# A minibinder against a Gordonia glyoxalase

Target, glyoxalase from Gordonia: MSDPAITPAVCYRDPRAAVAWLGTAFGFTPTVVIESPDGDPARSHYEVSPGGAAALAVSGIWAEWTRSPHDSGGNTQWLTVRLPEEVGAAGLDAHCERARSAGAEITDEPADEFFGDRRYRAVDPEGHHWTFAVHVRDVGQAEAEEFLGHRIERWS

Starting binder: VRRYRREELNPEERRVRRALDRKGRRILREMGVEEFSEEEQEHVRRQAREQMDEQLVRFVRENR

All structures here were modeled, and every effect on binding is a computed estimate that no experiment has tested.

## The binder's helices and connecting loop

Assuming the starting binder acquired V44K/Q51H, the complex was predicted to be far less stable. On helix 2, V44 had rested on target P37, while Q51 lay against target V32 and V33 and hydrogen-bonded to the V33 backbone. The mutant had no reliable placement, so neither mutation could be singled out. The starting design remained the template.

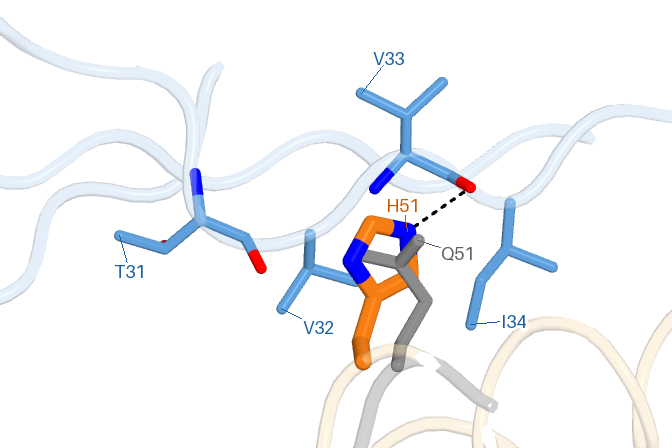
Q51H near target T31, V32, V33 and I34, with the old side chain gray, the new one orange and target residues blue. Throughout, dashed lines are the polar contacts of just the one model drawn; the text counts only contacts that most of the models share.

The next step, V16M/E40L, was a predicted regression from the template. Position 16 on helix 1 still met target M1, and L40 on helix 2 extended the glutamate's contact with target P37 to S36. Losing the acid may have mattered, but these contacts did not explain the decline.

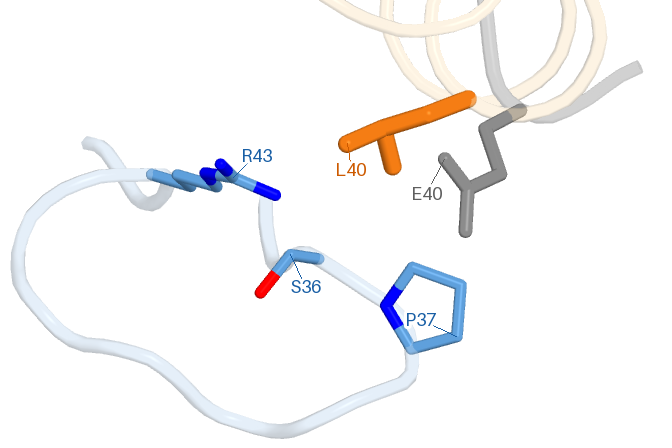
E40L near target S36, P37 and R43.

With F36Q/Q47M introduced, predicted affinity fell. In the binder's connecting loop, F36 had covered target P37, whereas glutamine only grazed target R43. On helix 2, M47 kept the contact with target I34 but could not make the glutamine's hydrogen bond to the E35 backbone. Either loss could have been responsible.

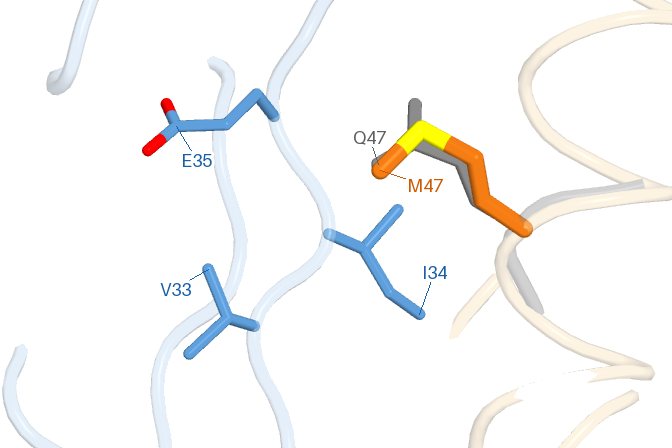
Q47M near target V33, I34 and E35.

Given A19L/I27K on helix 1, the modeled complex was far less stable. A19 had only brushed target M1 and D3, while I27 had leaned on target H45. No dependable binding arrangement emerged. A charge in place of the nonpolar I27 was a plausible cause, though neither mutation was tested alone.

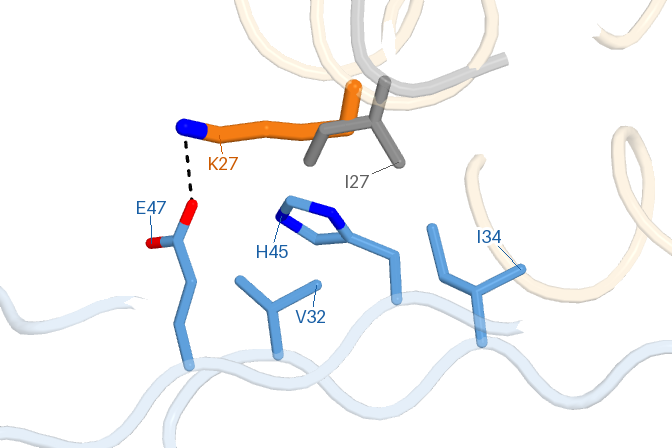
I27K near target V32, I34, H45 and E47.

V44I brought no clear predicted change from the template. Isoleucine sat on target P37 as valine had, and binder F36 picked up target S36 and R43. The extra methylene appeared tolerable but was not kept.

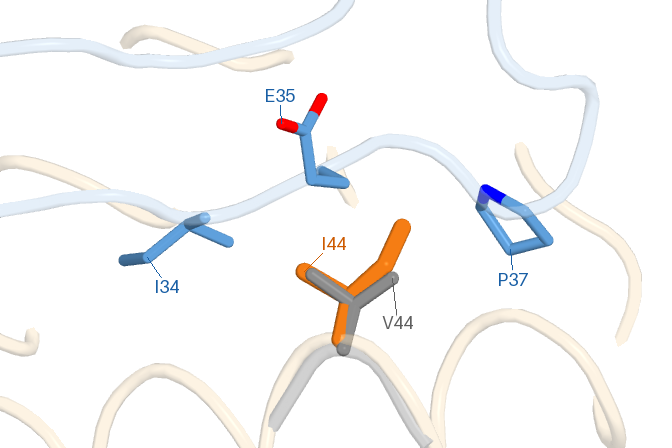
V44I near target I34, E35 and P37.

With I27F/A48W in place, computed affinity dropped. I27 had contacted target H45, and A48 on helix 2 had just reached target I34. The mutant could not be positioned with confidence. Two aromatic rings may have crowded this patch, but that remained an inference.

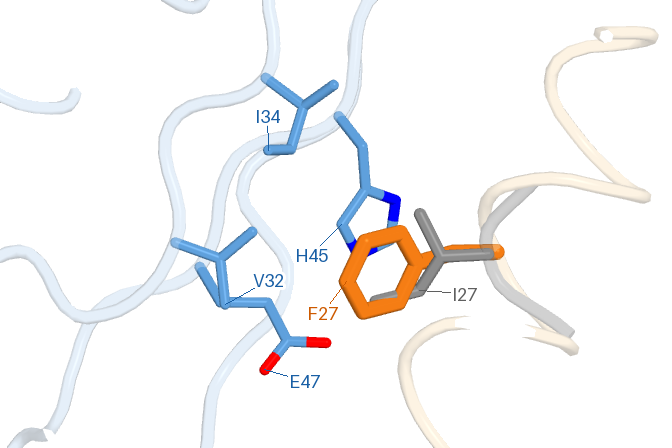
I27F near target V32, I34, H45 and E47.

## Both N-termini and the strand around target V32

Assuming the binder acquired R6Y, the complex was expected to be about as stable as before. Neither side chain at this loop position held a lasting contact with the target. Binder F36 gained a contact with target R43, but the template stayed unchanged.

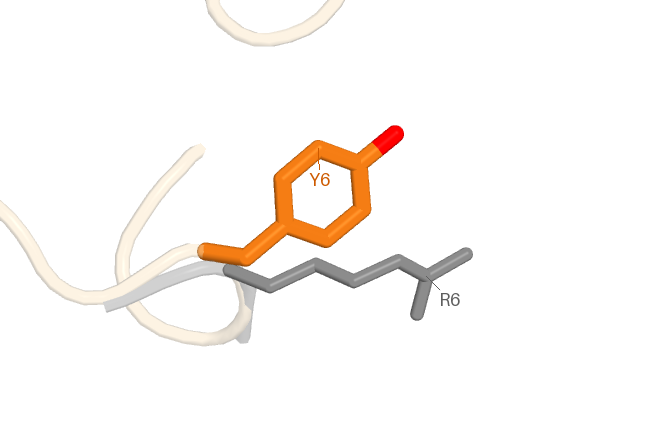
R6Y, with no target residue close enough to be drawn.

A19K/R58M was likewise level with the template in the predictions. K19 added a hydrogen bond to the backbone of target M1, while M58 on helix 2 gave up the arginine's faint contact with target T31. The changes were either minor or offsetting, and neither was retained.

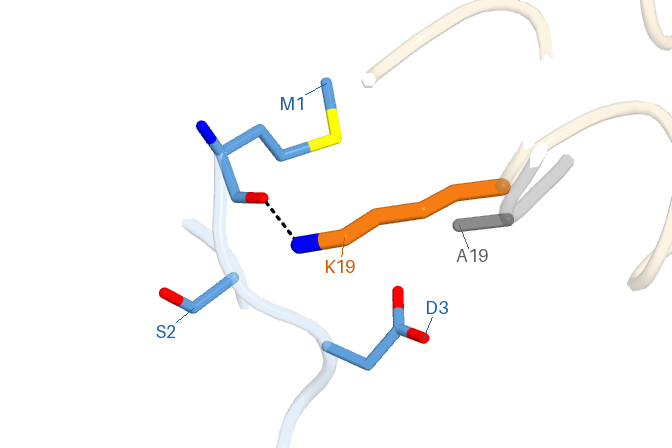
A19K near target M1, S2 and D3.

With A19F/Q51N introduced, predicted affinity rose. Where alanine had hardly reached the target's N-terminus, F19 lay against M1, S2 and D3. The shorter N51 lost the packing on target V33 but kept its backbone hydrogen bond and the V32 contact. Binder F36 also met target R43. Fuller coverage of the N-terminus or a better-fitting amide could each have helped. This became the template.

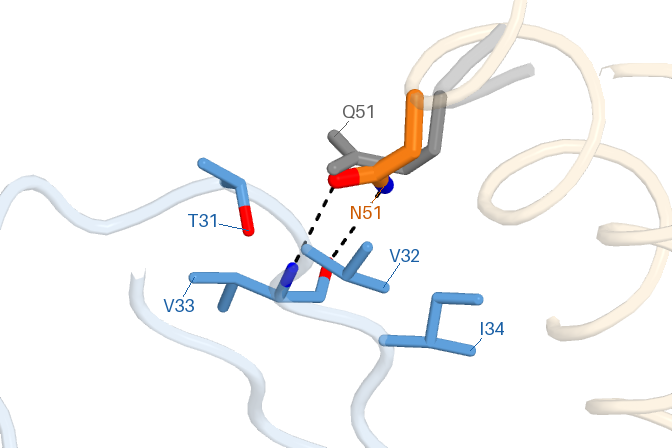
Q51N near target T31, V32, V33 and I34.

## Around target H45, T31 and the N-terminus

Given M31R/F36M, the modeled complex was less stable. Binder M31, on helix 1, had spanned target I34, S44 and H45, whereas arginine engaged only H45, adding a hydrogen bond there. Position 36 shifted from target R43 to P37, and binder E40 lost its salt bridge to R43. Those losses apparently outweighed both the easing of a like-charge approach between E40 and target D38 and new packing by binder V44, M52 and F59.

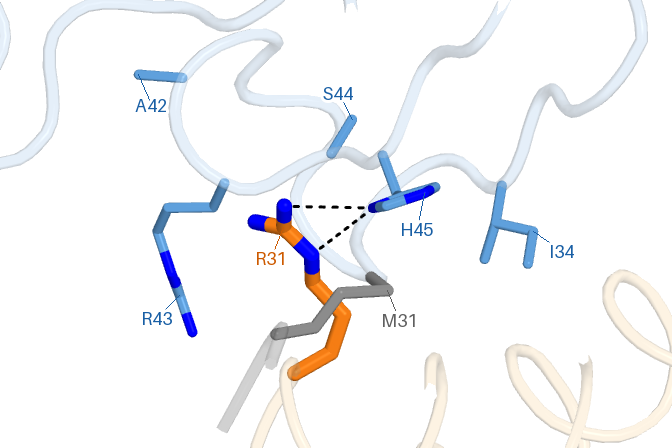
M31R near target I34, R43, S44 and H45.

R58E made no real predicted difference relative to the template and was not kept. Arginine had skimmed target P30 and T31, and glutamate made no persistent contact. Tolerance of a charge reversal suggested that this position contributed little.

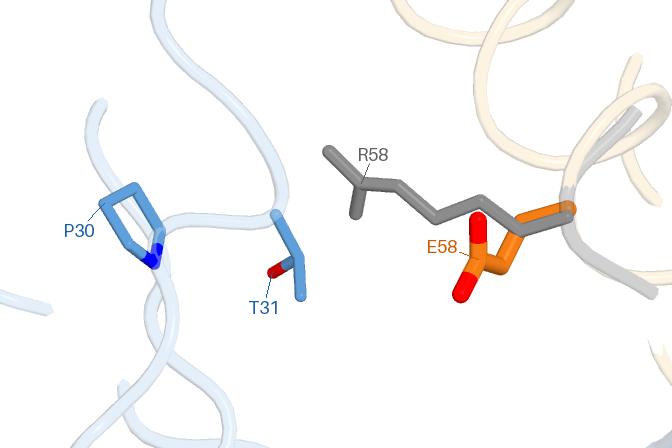
R58E near target P30 and T31.

With F19M/R58Q introduced, predicted affinity held steady. M19 covered target M1, S2 and D3 as phenylalanine had, Q58 lost the arginine's marginal contacts, and binder F59 gained target M1. An aromatic ring thus seemed unnecessary at position 19, although the template retained F19.

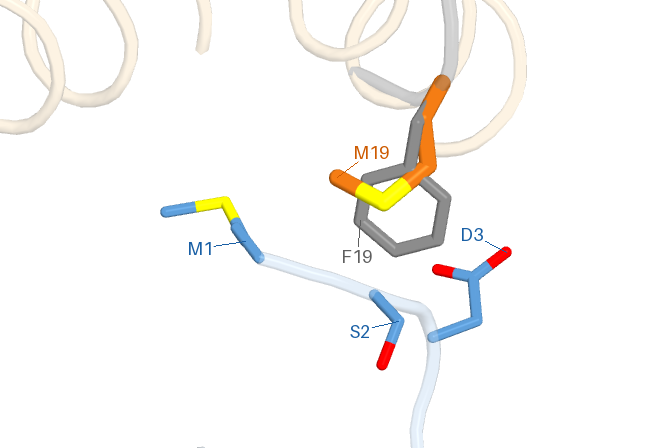
F19M near target M1, S2 and D3.

## The target's S36 loop and the neighboring strands

Assuming the binder acquired F36W/H43S, the complex was predicted to be more stable. W36 kept the contact with target R43 and added target S36. On helix 2, H43 had pressed on target P37, which serine scarcely reached. The broader indole may have suited this loop, or removing histidine may have let it settle. Both mutations entered the template.

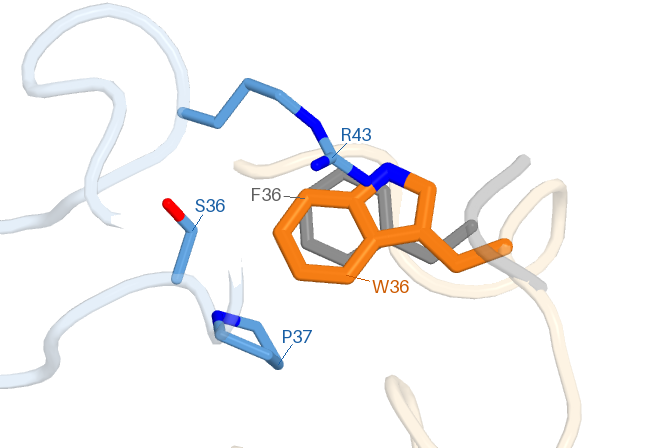
F36W near target S36, P37 and R43.

I27S/A48W was a large predicted regression from the template. Serine lost the hold that I27 had on target V32 and H45. W48 reached both, along with target I34, but binder M31 lost target I34 and S44, and W36 lost target S36. Tryptophan seemingly disrupted the surrounding packing rather than substituting for isoleucine, though the two mutations could not be separated.

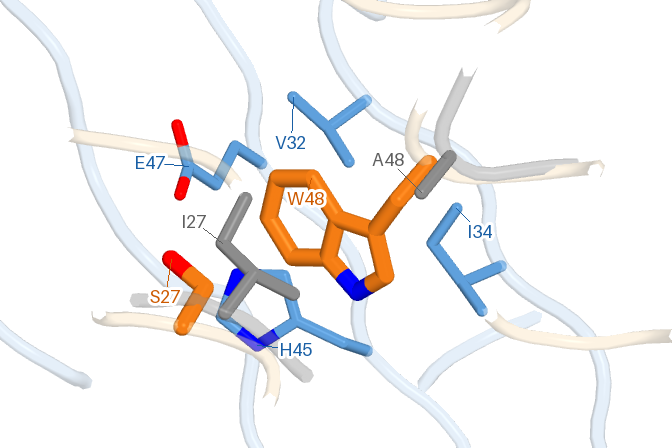
A48W and I27S near target V32, I34, H45 and E47.

With V16F/E30G introduced on helix 1, computed affinity stayed about level. F16 met target M1 just as valine had, and glycine removed only a glancing contact with target H45. Neither was carried forward.

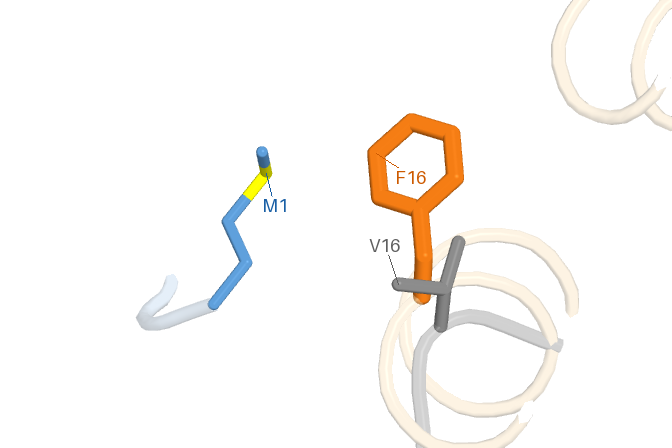
V16F near target M1.

Given G24M, also on helix 1, the modeled complex was about as stable as before. Methionine reached target V32 from a position with no previous steady contact, and binder Q55 gained packing on target T31. Added contact brought no clear benefit, so the template kept G24.

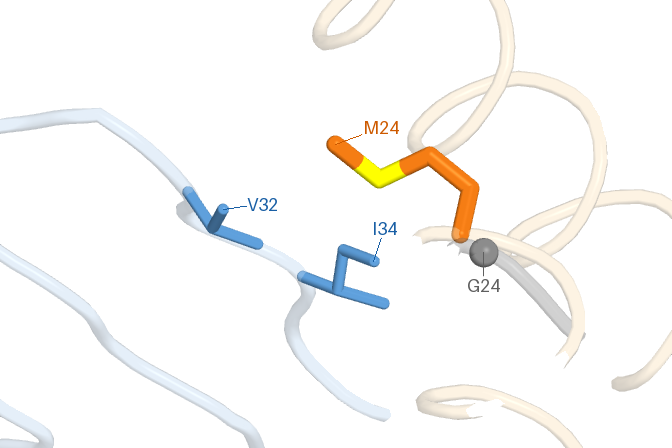
G24M near target V32 and I34.

Q47H was a predicted step down from the template. Glutamine had lain against target I34 and E35 and hydrogen-bonded to the E35 backbone, while histidine only brushed E35. Binder A48 and N51 gained target I34 as V44 lost it, and W36 gained target P37. Since the earlier Q47M variant also lacked the hydrogen bond, the amide probably served as an anchor.

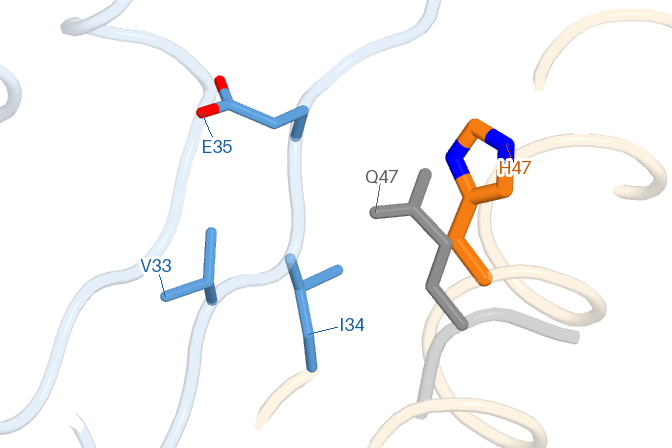
Q47H near target V33, I34 and E35.

With Q55L introduced on helix 2, predicted affinity rose. Q55 had hydrogen-bonded to the backbone of target T31. Leucine packed against that threonine instead, and binder N51 took over the backbone bond. The design plausibly gained nonpolar contact while leaving the backbone satisfied, and it became the template.

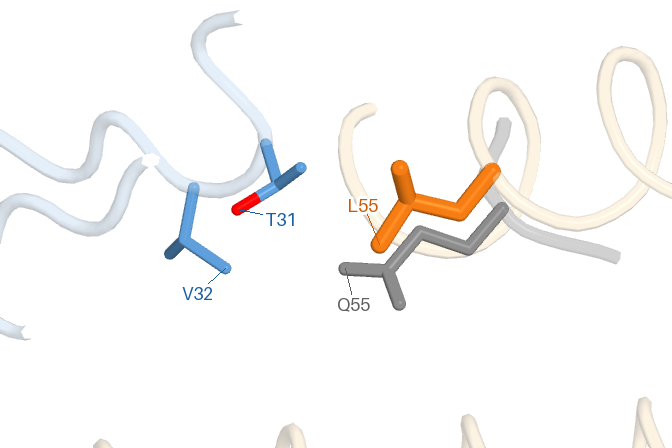
Q55L near target T31 and V32.

## What the target wants from a binder

The best design carried A19F/F36W/H43S/Q51N/Q55L. Its modeled interface was confident, and it was predicted to bind far better than the starting design.

Final binder: VRRYRREELNPEERRVRRFLDRKGRRILREMGVEEWSEEEQESVRRQARENMDELLVRFVRENR

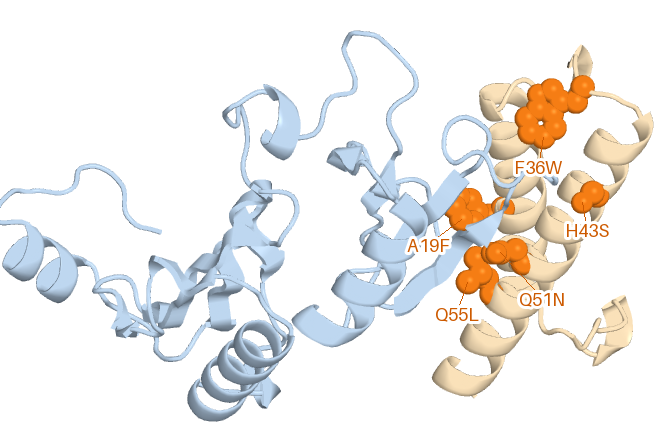
The whole final complex, with the target pale blue, the binder pale orange and side chains that differ from the start as orange spheres.

The predictions favored amide side chains on helix 2 that hydrogen-bond to the target backbone: Q47 to E35, and N51 to T31 and V33. Around them they favored nonpolar packing, with binder L55 on target T31, V44 and a small A48 on target I34, and I27 and M31 across target V32, I34, S44 and H45.

At the edges, they favored a large aromatic at binder position 36 against target S36 and R43, which came paired with a small residue at 43. Phenylalanine or methionine at binder position 19 suited the target's N-terminus. Salt bridges joined binder K23, R26 and E40 to target E47, D3 and R43, respectively, although none was tested alone. Binder positions 6, 16, 24, 30 and 58 appeared permissive.

The predictions argued against histidine in place of Q47. Other warnings came from paired mutations and were less certain: replacing I27, putting tryptophan at 48, placing a positive charge at 31 or 44, putting histidine at 51, or removing the acid at 40 or the ring at 36. Extra contact alone did not guarantee a predicted gain.